# Substitutions in a minibinder against ribulose-phosphate 3-epimerase

The starting design is an 89-residue minibinder whose strands lie against loops and helices of ribulose-phosphate 3-epimerase from Planctomycetota.

Target: MVNRREQLTSGRPWIAPSMLKCDFGDLAGELAALEKATQTPLIHFDVMDAHFVPNLSYGAMLIESVRSRTDLPFEAHLMISEPARYLDDYIKAGCDIITFHIEAVPEPTELLQKIKSHGRMAGLALNPGTPVASIEPFLADCDLVLVMSVEPGFGGQQFMPVALEKIQAIREKLKPEQLLSVDGGIGLDTIAPCANSGADTFVCGSSIFNEADYPTAMDGLLTAISAGKR

Starting design: MKKVELIFFRAVPVYGPDDENKYYSVVAKETPGGTTYTVYDRKENPVDFKNAEELLKFLKENLLPDVEDLKVERTGEGWYRLSYEYEER

Structure prediction before any mutation:
Amino acid sequence: MVNRREQLTSGRPWIAPSMLKCDFGDLAGELAALEKATQTPLIHFDVMDAHFVPNLSYGAMLIESVRSRTDLPFEAHLMISEPARYLDDYIKAGCDIITFHIEAVPEPTELLQKIKSHGRMAGLALNPGTPVASIEPFLADCDLVLVMSVEPGFGGQQFMPVALEKIQAIREKLKPEQLLSVDGGIGLDTIAPCANSGADTFVCGSSIFNEADYPTAMDGLLTAISAGKR
Amino acid sequence: MKKVELIFFRAVPVYGPDDENKYYSVVAKETPGGTTYTVYDRKENPVDFKNAEELLKFLKENLLPDVEDLKVERTGEGWYRLSYEYEER
């Protein structure tokens, strides 16, 4: 039996569509379109609580409503002030990776271990201004590290180059099997620099959902990673 | 005059106006005695400041020498705004 951990660690690089940019009026249809990709995508759900970030999106109920519509792996990106309080909801919703912010939980060890105790991958995210030293003591407990390349919760932001240095520094400290994700302004111009710095998971919103054909957009992003490495 | 405004949760990179490779990460920390700040250079060497006035003096002297109206203020629990004005050269 192939487990999610093995799938996620062996299936890199991951294109991770940010469902925040999809048509929520046809969420199941959006997932079906993404599933046609030649390489399996990692579905990324941005959860915002209007306290940790100045925006409100959706919660575990929406994610749960579509869990049975696809076998695709799900990541919950918890941009919320109390991730420990709501963890059980995201487990029940069928999230395979549960990622929360160091800024919300400065002592994250217990929460990381709790996520793993439910058989899920534990993710830890940091904002562009947060030093790598803030997460360094906890890296051994992480299955995924998410480097934000924009401030979370604001639309229309440009990729912040500080993310490249953080990605590189974090990659040097991670074991090969740990995932390193980047989120914010990721498209054809920015994905290769991120990959060259050591990222292996790429959260993409408008660079997929503003295109007519989602599989073609995702193939283009994967091609840009490969071409940039040369 | 061009206005720059950075709205952030606890930590933000502050760039010099003409060099994306020259920046400091500014981390705000609320204490019972008020907000303190730690500034990290690109190698994450920290410098601590006890208040906004000391932070702004450092930023003015080391990153933003030609800006006007440089200020930082708390706008909510964990939320801050850092702003300044400058003339393009």

The binder's Ile7, Phe9 and Trp79 cover a nonpolar patch formed by target Phe52, Val53, Pro54 and Phe154. Its Ala11, Pro13, Tyr40 and Glu44 follow the target from Pro128 to Ala133, while its Tyr15, Tyr23 and Arg42 meet the target helix bearing Val162 and Glu165. All structures and outcomes here are computed predictions, not measurements.

1. E44M, in strand 5, gives a large predicted loss. Binder Glu44 rests against target Pro131 and Val132 and hydrogen-bonds to the backbone of Val132 and Ala133. Methionine cannot replace those bonds, which probably explains why the candidate has no reliable placement.

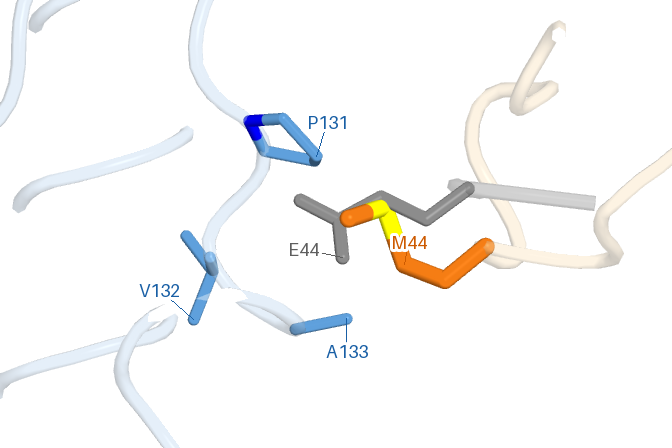
E44M beside target Pro131, Val132 and Ala133, with the old side chain gray, the new one orange and the target blue. Throughout, dashed lines are the polar contacts of just the one model drawn; some don't hold up in repeat predictions, and the text doesn't count them.

2. Combining P13Y, E44W and W79L also brings a large predicted loss, and the binding geometry becomes uncertain. The Glu44 carboxylate is again missing, but extra bulk against target Pro128 and reduced cover over Val53 and Pro54 may contribute.

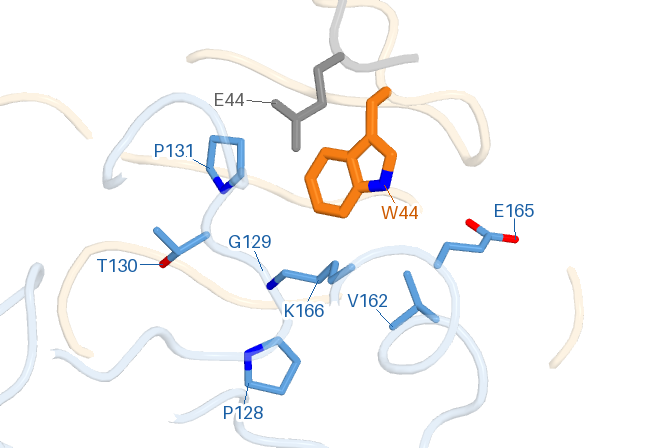
E44W with target residues including Thr130 and Pro131.

3. F8H, Y23K and W79A lead to a large predicted loss, with no dependable pose. Binder Phe8 only grazes target Glu151, whereas Tyr23 touches target Val162 and hydrogen-bonds to Glu165. Removing the Tyr23 and Trp79 rings plausibly costs packing, although their effects cannot be separated.

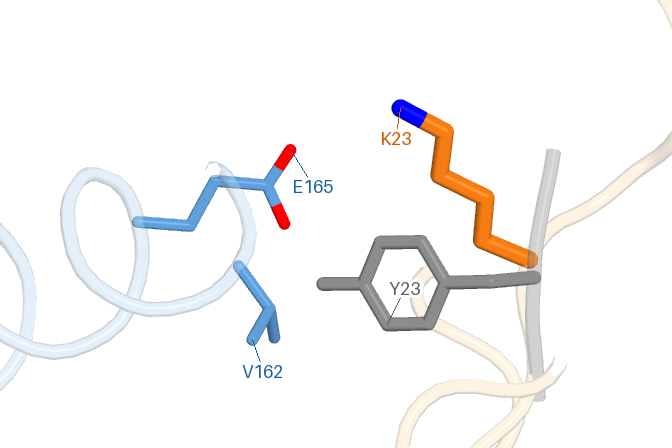
Y23K, overlaid on the earlier design's pose, near target Val162 and Glu165.

4. F9Y, R10Q and P13V yield a predicted gain, and this candidate becomes the current lead. In strand 2, Val13 keeps proline's contact with target Pro128 and exchanges Val162 for Met160, a suitable partner for a nonpolar branch. Binder Tyr9 stays against target Phe52, while Gln10 gives up arginine's hydrogen bond to the target Glu103 backbone. No substitution can be credited alone.

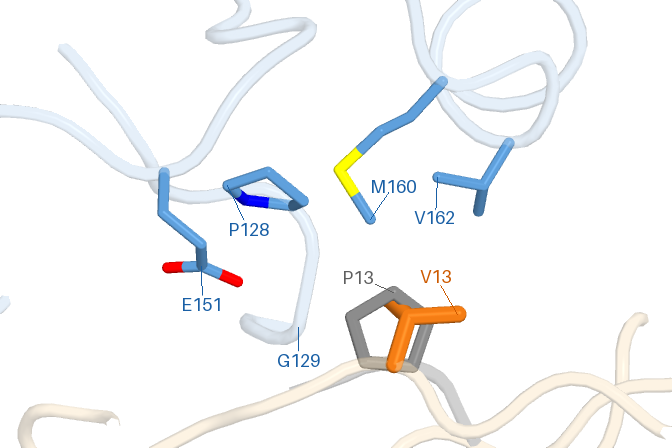
P13V among target Pro128, Met160 and Val162.

5. With A11G, Y23R and Y40F, the predicted loss is large and the binder cannot be placed with confidence. Glycine removes the methyl group facing target Gly129 and may loosen strand 2. The other substitutions take away a ring beside target Val162 and a hydroxyl from the side chain covering Pro131, and either could also matter.

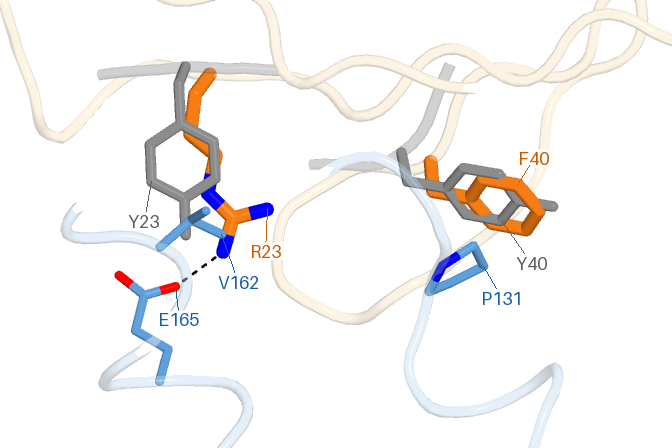
Y23R and Y40F with target Pro131, Val162 and Glu165.

6. Y9W, V13S and Y40T produce a large predicted loss, leaving the pose unresolved. Tryptophan may crowd target Phe52, while serine and threonine offer less nonpolar surface to target Pro128, Met160 and Pro131.

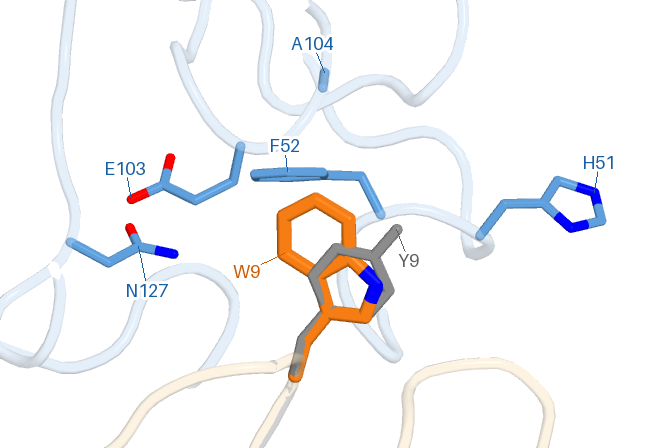
Y9W, overlaid on the earlier design's pose, near target His51, Phe52 and Glu103.

7. E68K leaves the prediction essentially unchanged and is not kept. Neither side chain at this binder loop position makes steady contact with the target, which probably makes the charge reversal harmless.

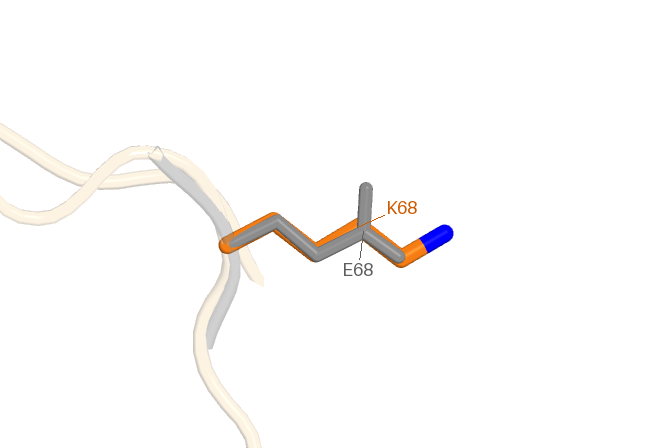
E68K, with no target residue close enough to draw.

8. V13A alone causes a large predicted loss. Binder Val13 nestles against target Pro128 and Met160, and with alanine no convincing pose remains. Valine's branch therefore appears to fill space that a single methyl group cannot.

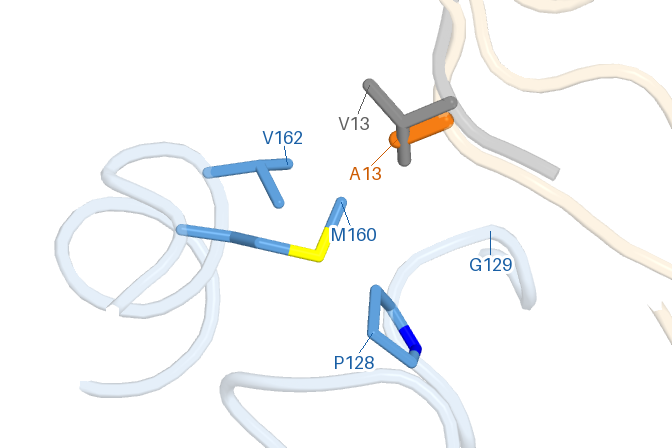
V13A beside target Pro128, Gly129 and Met160.

9. The prediction for I7L is neutral, so the current lead keeps isoleucine. Both isomers only brush target Phe154 from strand 1, suggesting that so light a contact is insensitive to where the side chain branches.

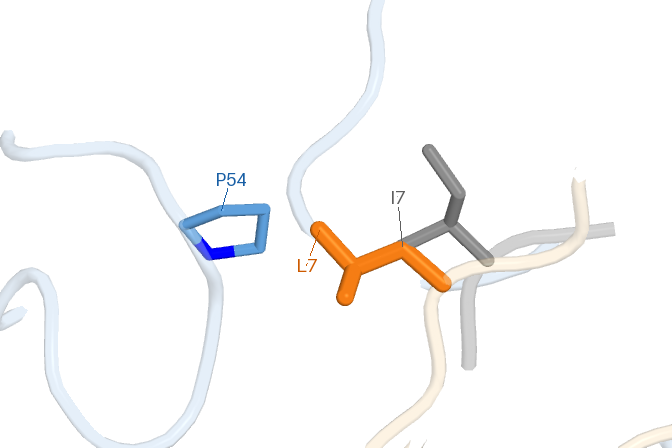
I7L near target Pro54.

10. N21D, F49L and W79N bring a predicted gain, and all are carried forward. In strand 7, Asn79 trades tryptophan's contact with target Val53 and Pro54 for a hydrogen bond to the His51 backbone. Elsewhere, binder Gln10 settles against target Glu103, Ala11 reaches target Thr130, and Val13 gains a backbone hydrogen bond to target Glu151. Binder positions 21 and 49 make no steady target contact, so W79N is the likeliest cause, though it is not tested alone.

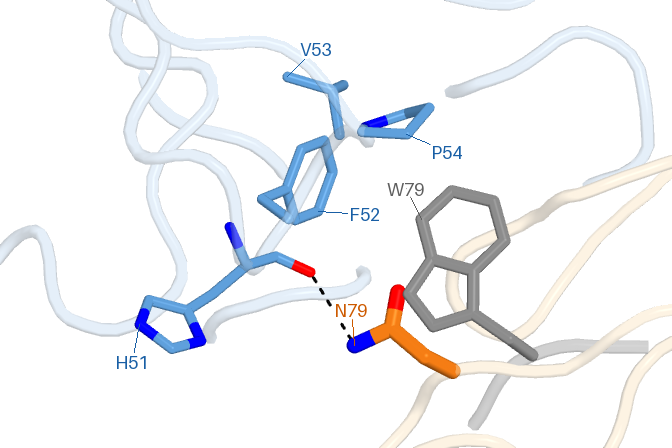
W79N alongside target His51, Phe52, Val53 and Pro54.

11. G78N adds a further predicted gain and joins the current lead. Neither glycine nor asparagine in this binder loop steadily touches the target, so the contacts do not explain the result.

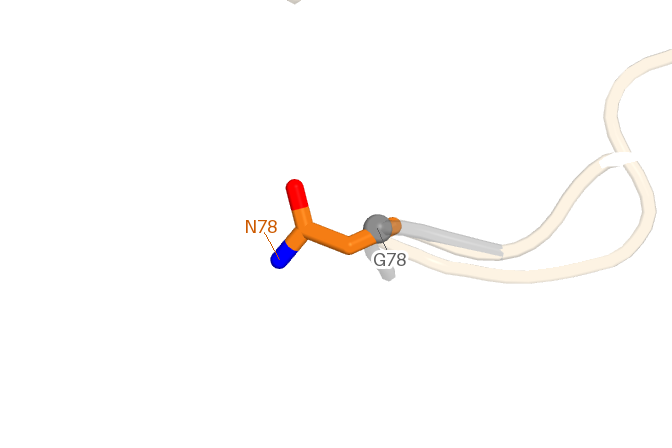
G78N, with no target residue within drawing range.

12. Y23V, Y40M and E44P together incur a large predicted loss, without a trustworthy pose. The rings facing target Val162 and Pro131 disappear, as does the carboxylate bonded to the target Val132 backbone. Proline may also distort strand 5.

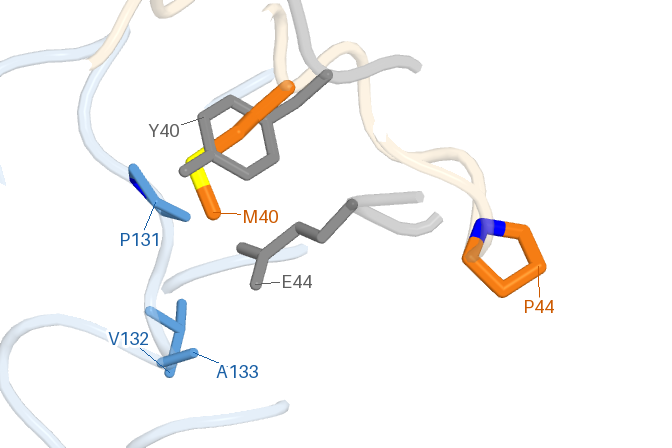
E44P and Y40M, overlaid on the earlier design's pose, with target Pro131, Val132 and Ala133.

13. For Q10R, R42H and E44M, a large loss is predicted and placement is again uncertain. Histidine, shorter and mostly uncharged, is unlikely to preserve the salt bridge from binder Arg42 to target Glu165. However, E44M is damaging alone in candidate 1 and might account for the result.

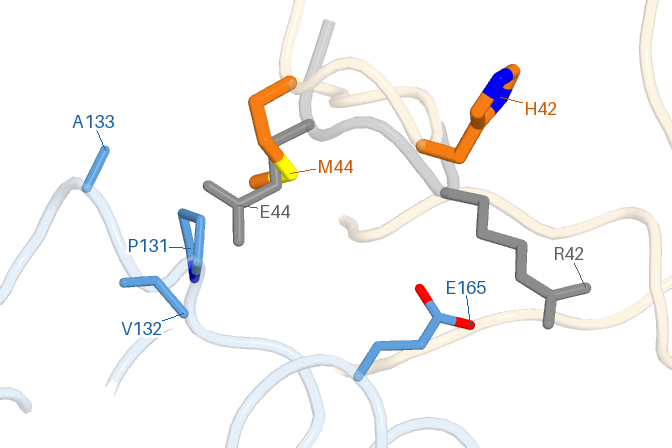
E44M and R42H with target Pro131, Val132 and Glu165.

14. Q10H, V12N and Y15L result in a large predicted loss, with no clear binding arrangement. In the current lead, Gln10 bonds to the target Glu103 backbone, Tyr15 leans on target Met160, and Val12 merely skims target Gly129 and Glu151. Disturbing the firmer contacts seems the more likely cause.

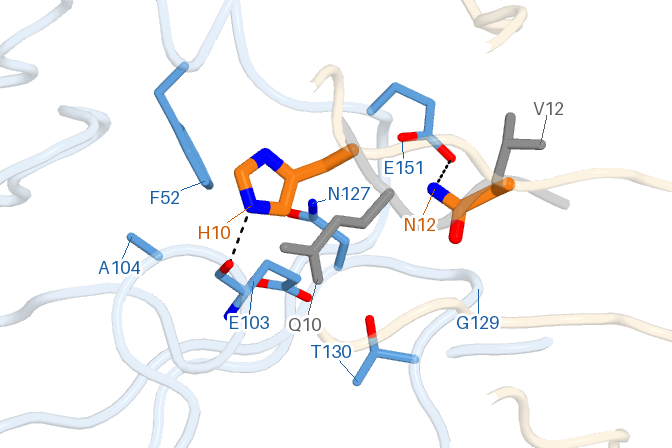
Q10H and V12N near target Glu103, Gly129 and Glu151.

15. Y9R carries a large predicted loss. By now binder Tyr9, in strand 1, sits among target His51, Phe52, Ser81 and Glu103. Arginine instead bonds to the His51 backbone and lies along Phe52 and Val53. Although binder Tyr23 regains its hydrogen bond to target Glu165, the binder's Ala11, Val13 and Tyr15 lose their respective links to target Thr130, Glu151 and Met160. The tyrosine apparently helps seat strand 2 as well.

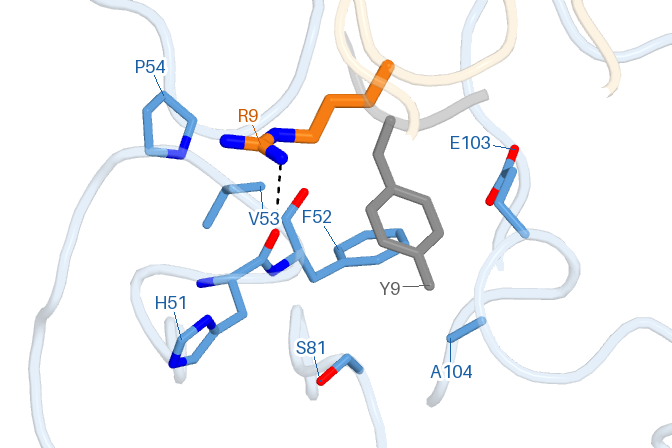
Y9R among target His51, Phe52, Val53, Ser81 and Glu103.

16. V13L, S25D and V27L show a large predicted loss, and no pose is well supported. Leucine may overfill the space by target Pro128 and Met160, while aspartate puts a charge where binder Ser25 approaches target Gly129. Binder Val27 has only glancing contacts and may matter less.

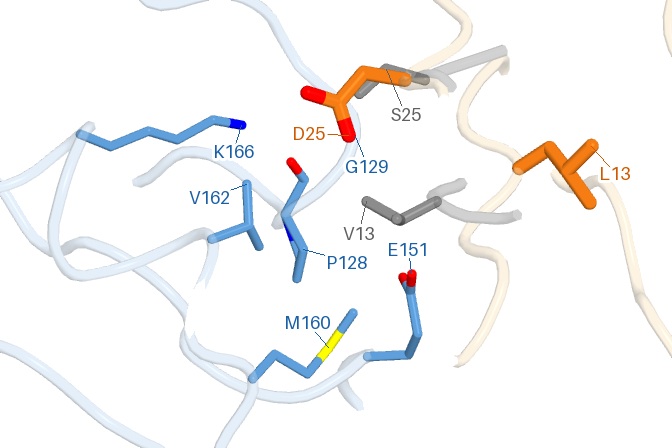
V13L and S25D, overlaid on the earlier design's pose, with target Pro128, Gly129 and Met160.

17. Y9F restores the starting residue, at a large predicted loss. Phenylalanine still touches target Phe52, Ser81 and Glu103, and adds Ala104, but no longer reaches His51. The tyrosine hydroxyl thus seems important for fit, even though no hydrogen bond is evident for it.

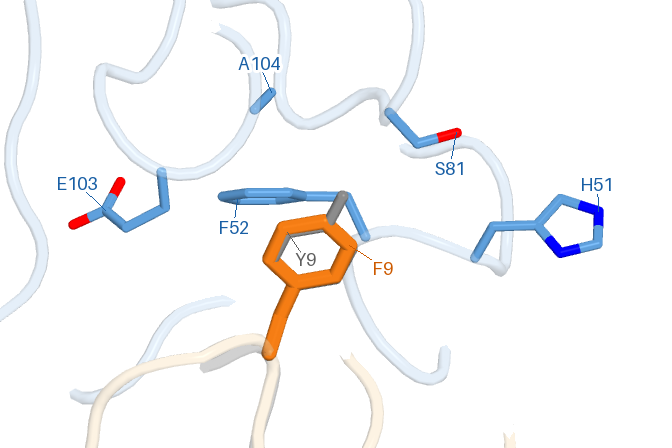
Y9F with target His51, Phe52, Ser81, Glu103 and Ala104.

18. Q10H by itself gives a large predicted loss. Histidine in this binder loop stays against target Glu103 but lacks glutamine's hydrogen bond to its backbone, and a regained bond from binder Tyr23 to target Glu165 does not compensate. The flexible amide probably achieves a geometry that the ring cannot, which may also help explain candidate 14.

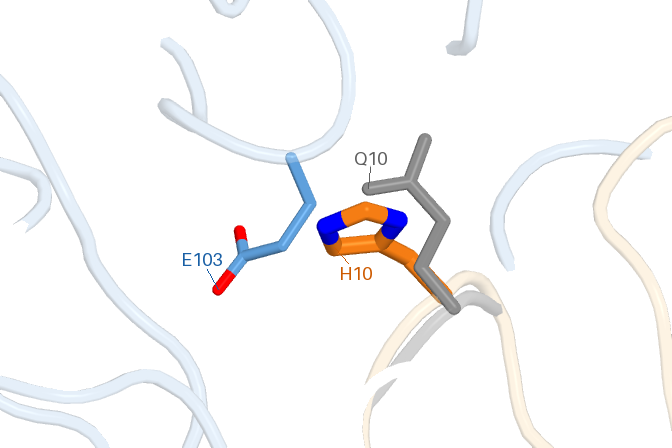
Q10H beside target Glu103.

The best design is candidate 11, carrying F9Y, R10Q, P13V, N21D, F49L, G78N and W79N. It shows a large predicted gain over the start, and its interface is modelled with confidence.

Final design: MKKVELIFYQAVVVYGPDDEDKYYSVVAKETPGGTTYTVYDRKENPVDLKNAEELLKFLKENLLPDVEDLKVERTGENNYRLSYEYEER

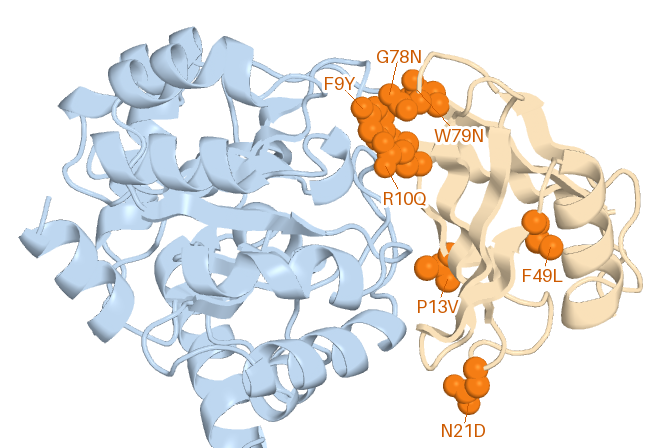
The whole final complex, with the target pale blue, the binder pale orange and side chains that differ from the start as orange spheres.

Against this target, the predictions favor closely fitted side chains combined with hydrogen bonds to the target's backbone. Single substitutions give the firmest support to four binder residues: Tyr9, with its hydroxyl, beside target His51 and Phe52; Gln10, offering an amide to the target Glu103 backbone; Val13, compact and nonpolar against target Pro128 and Met160; and Glu44, presenting a carboxylate to the target Val132 backbone.

Grouped substitutions suggest, less firmly, a small amide at binder position 79 for target His51, aromatic rings at 15, 23 and 40 for target Met160, Val162 and Pro131, small residues at 11 and 25 near target Gly129, and arginine at 42 for target Glu165. Binder Asn78 is favored for unclear reasons, while positions 7 and 68 tolerate the changes tried. The predictions argue against shrinking the binder's Val13, replacing its Tyr9 with phenylalanine or arginine, or giving up the hydrogen bonds of its Gln10 and Glu44.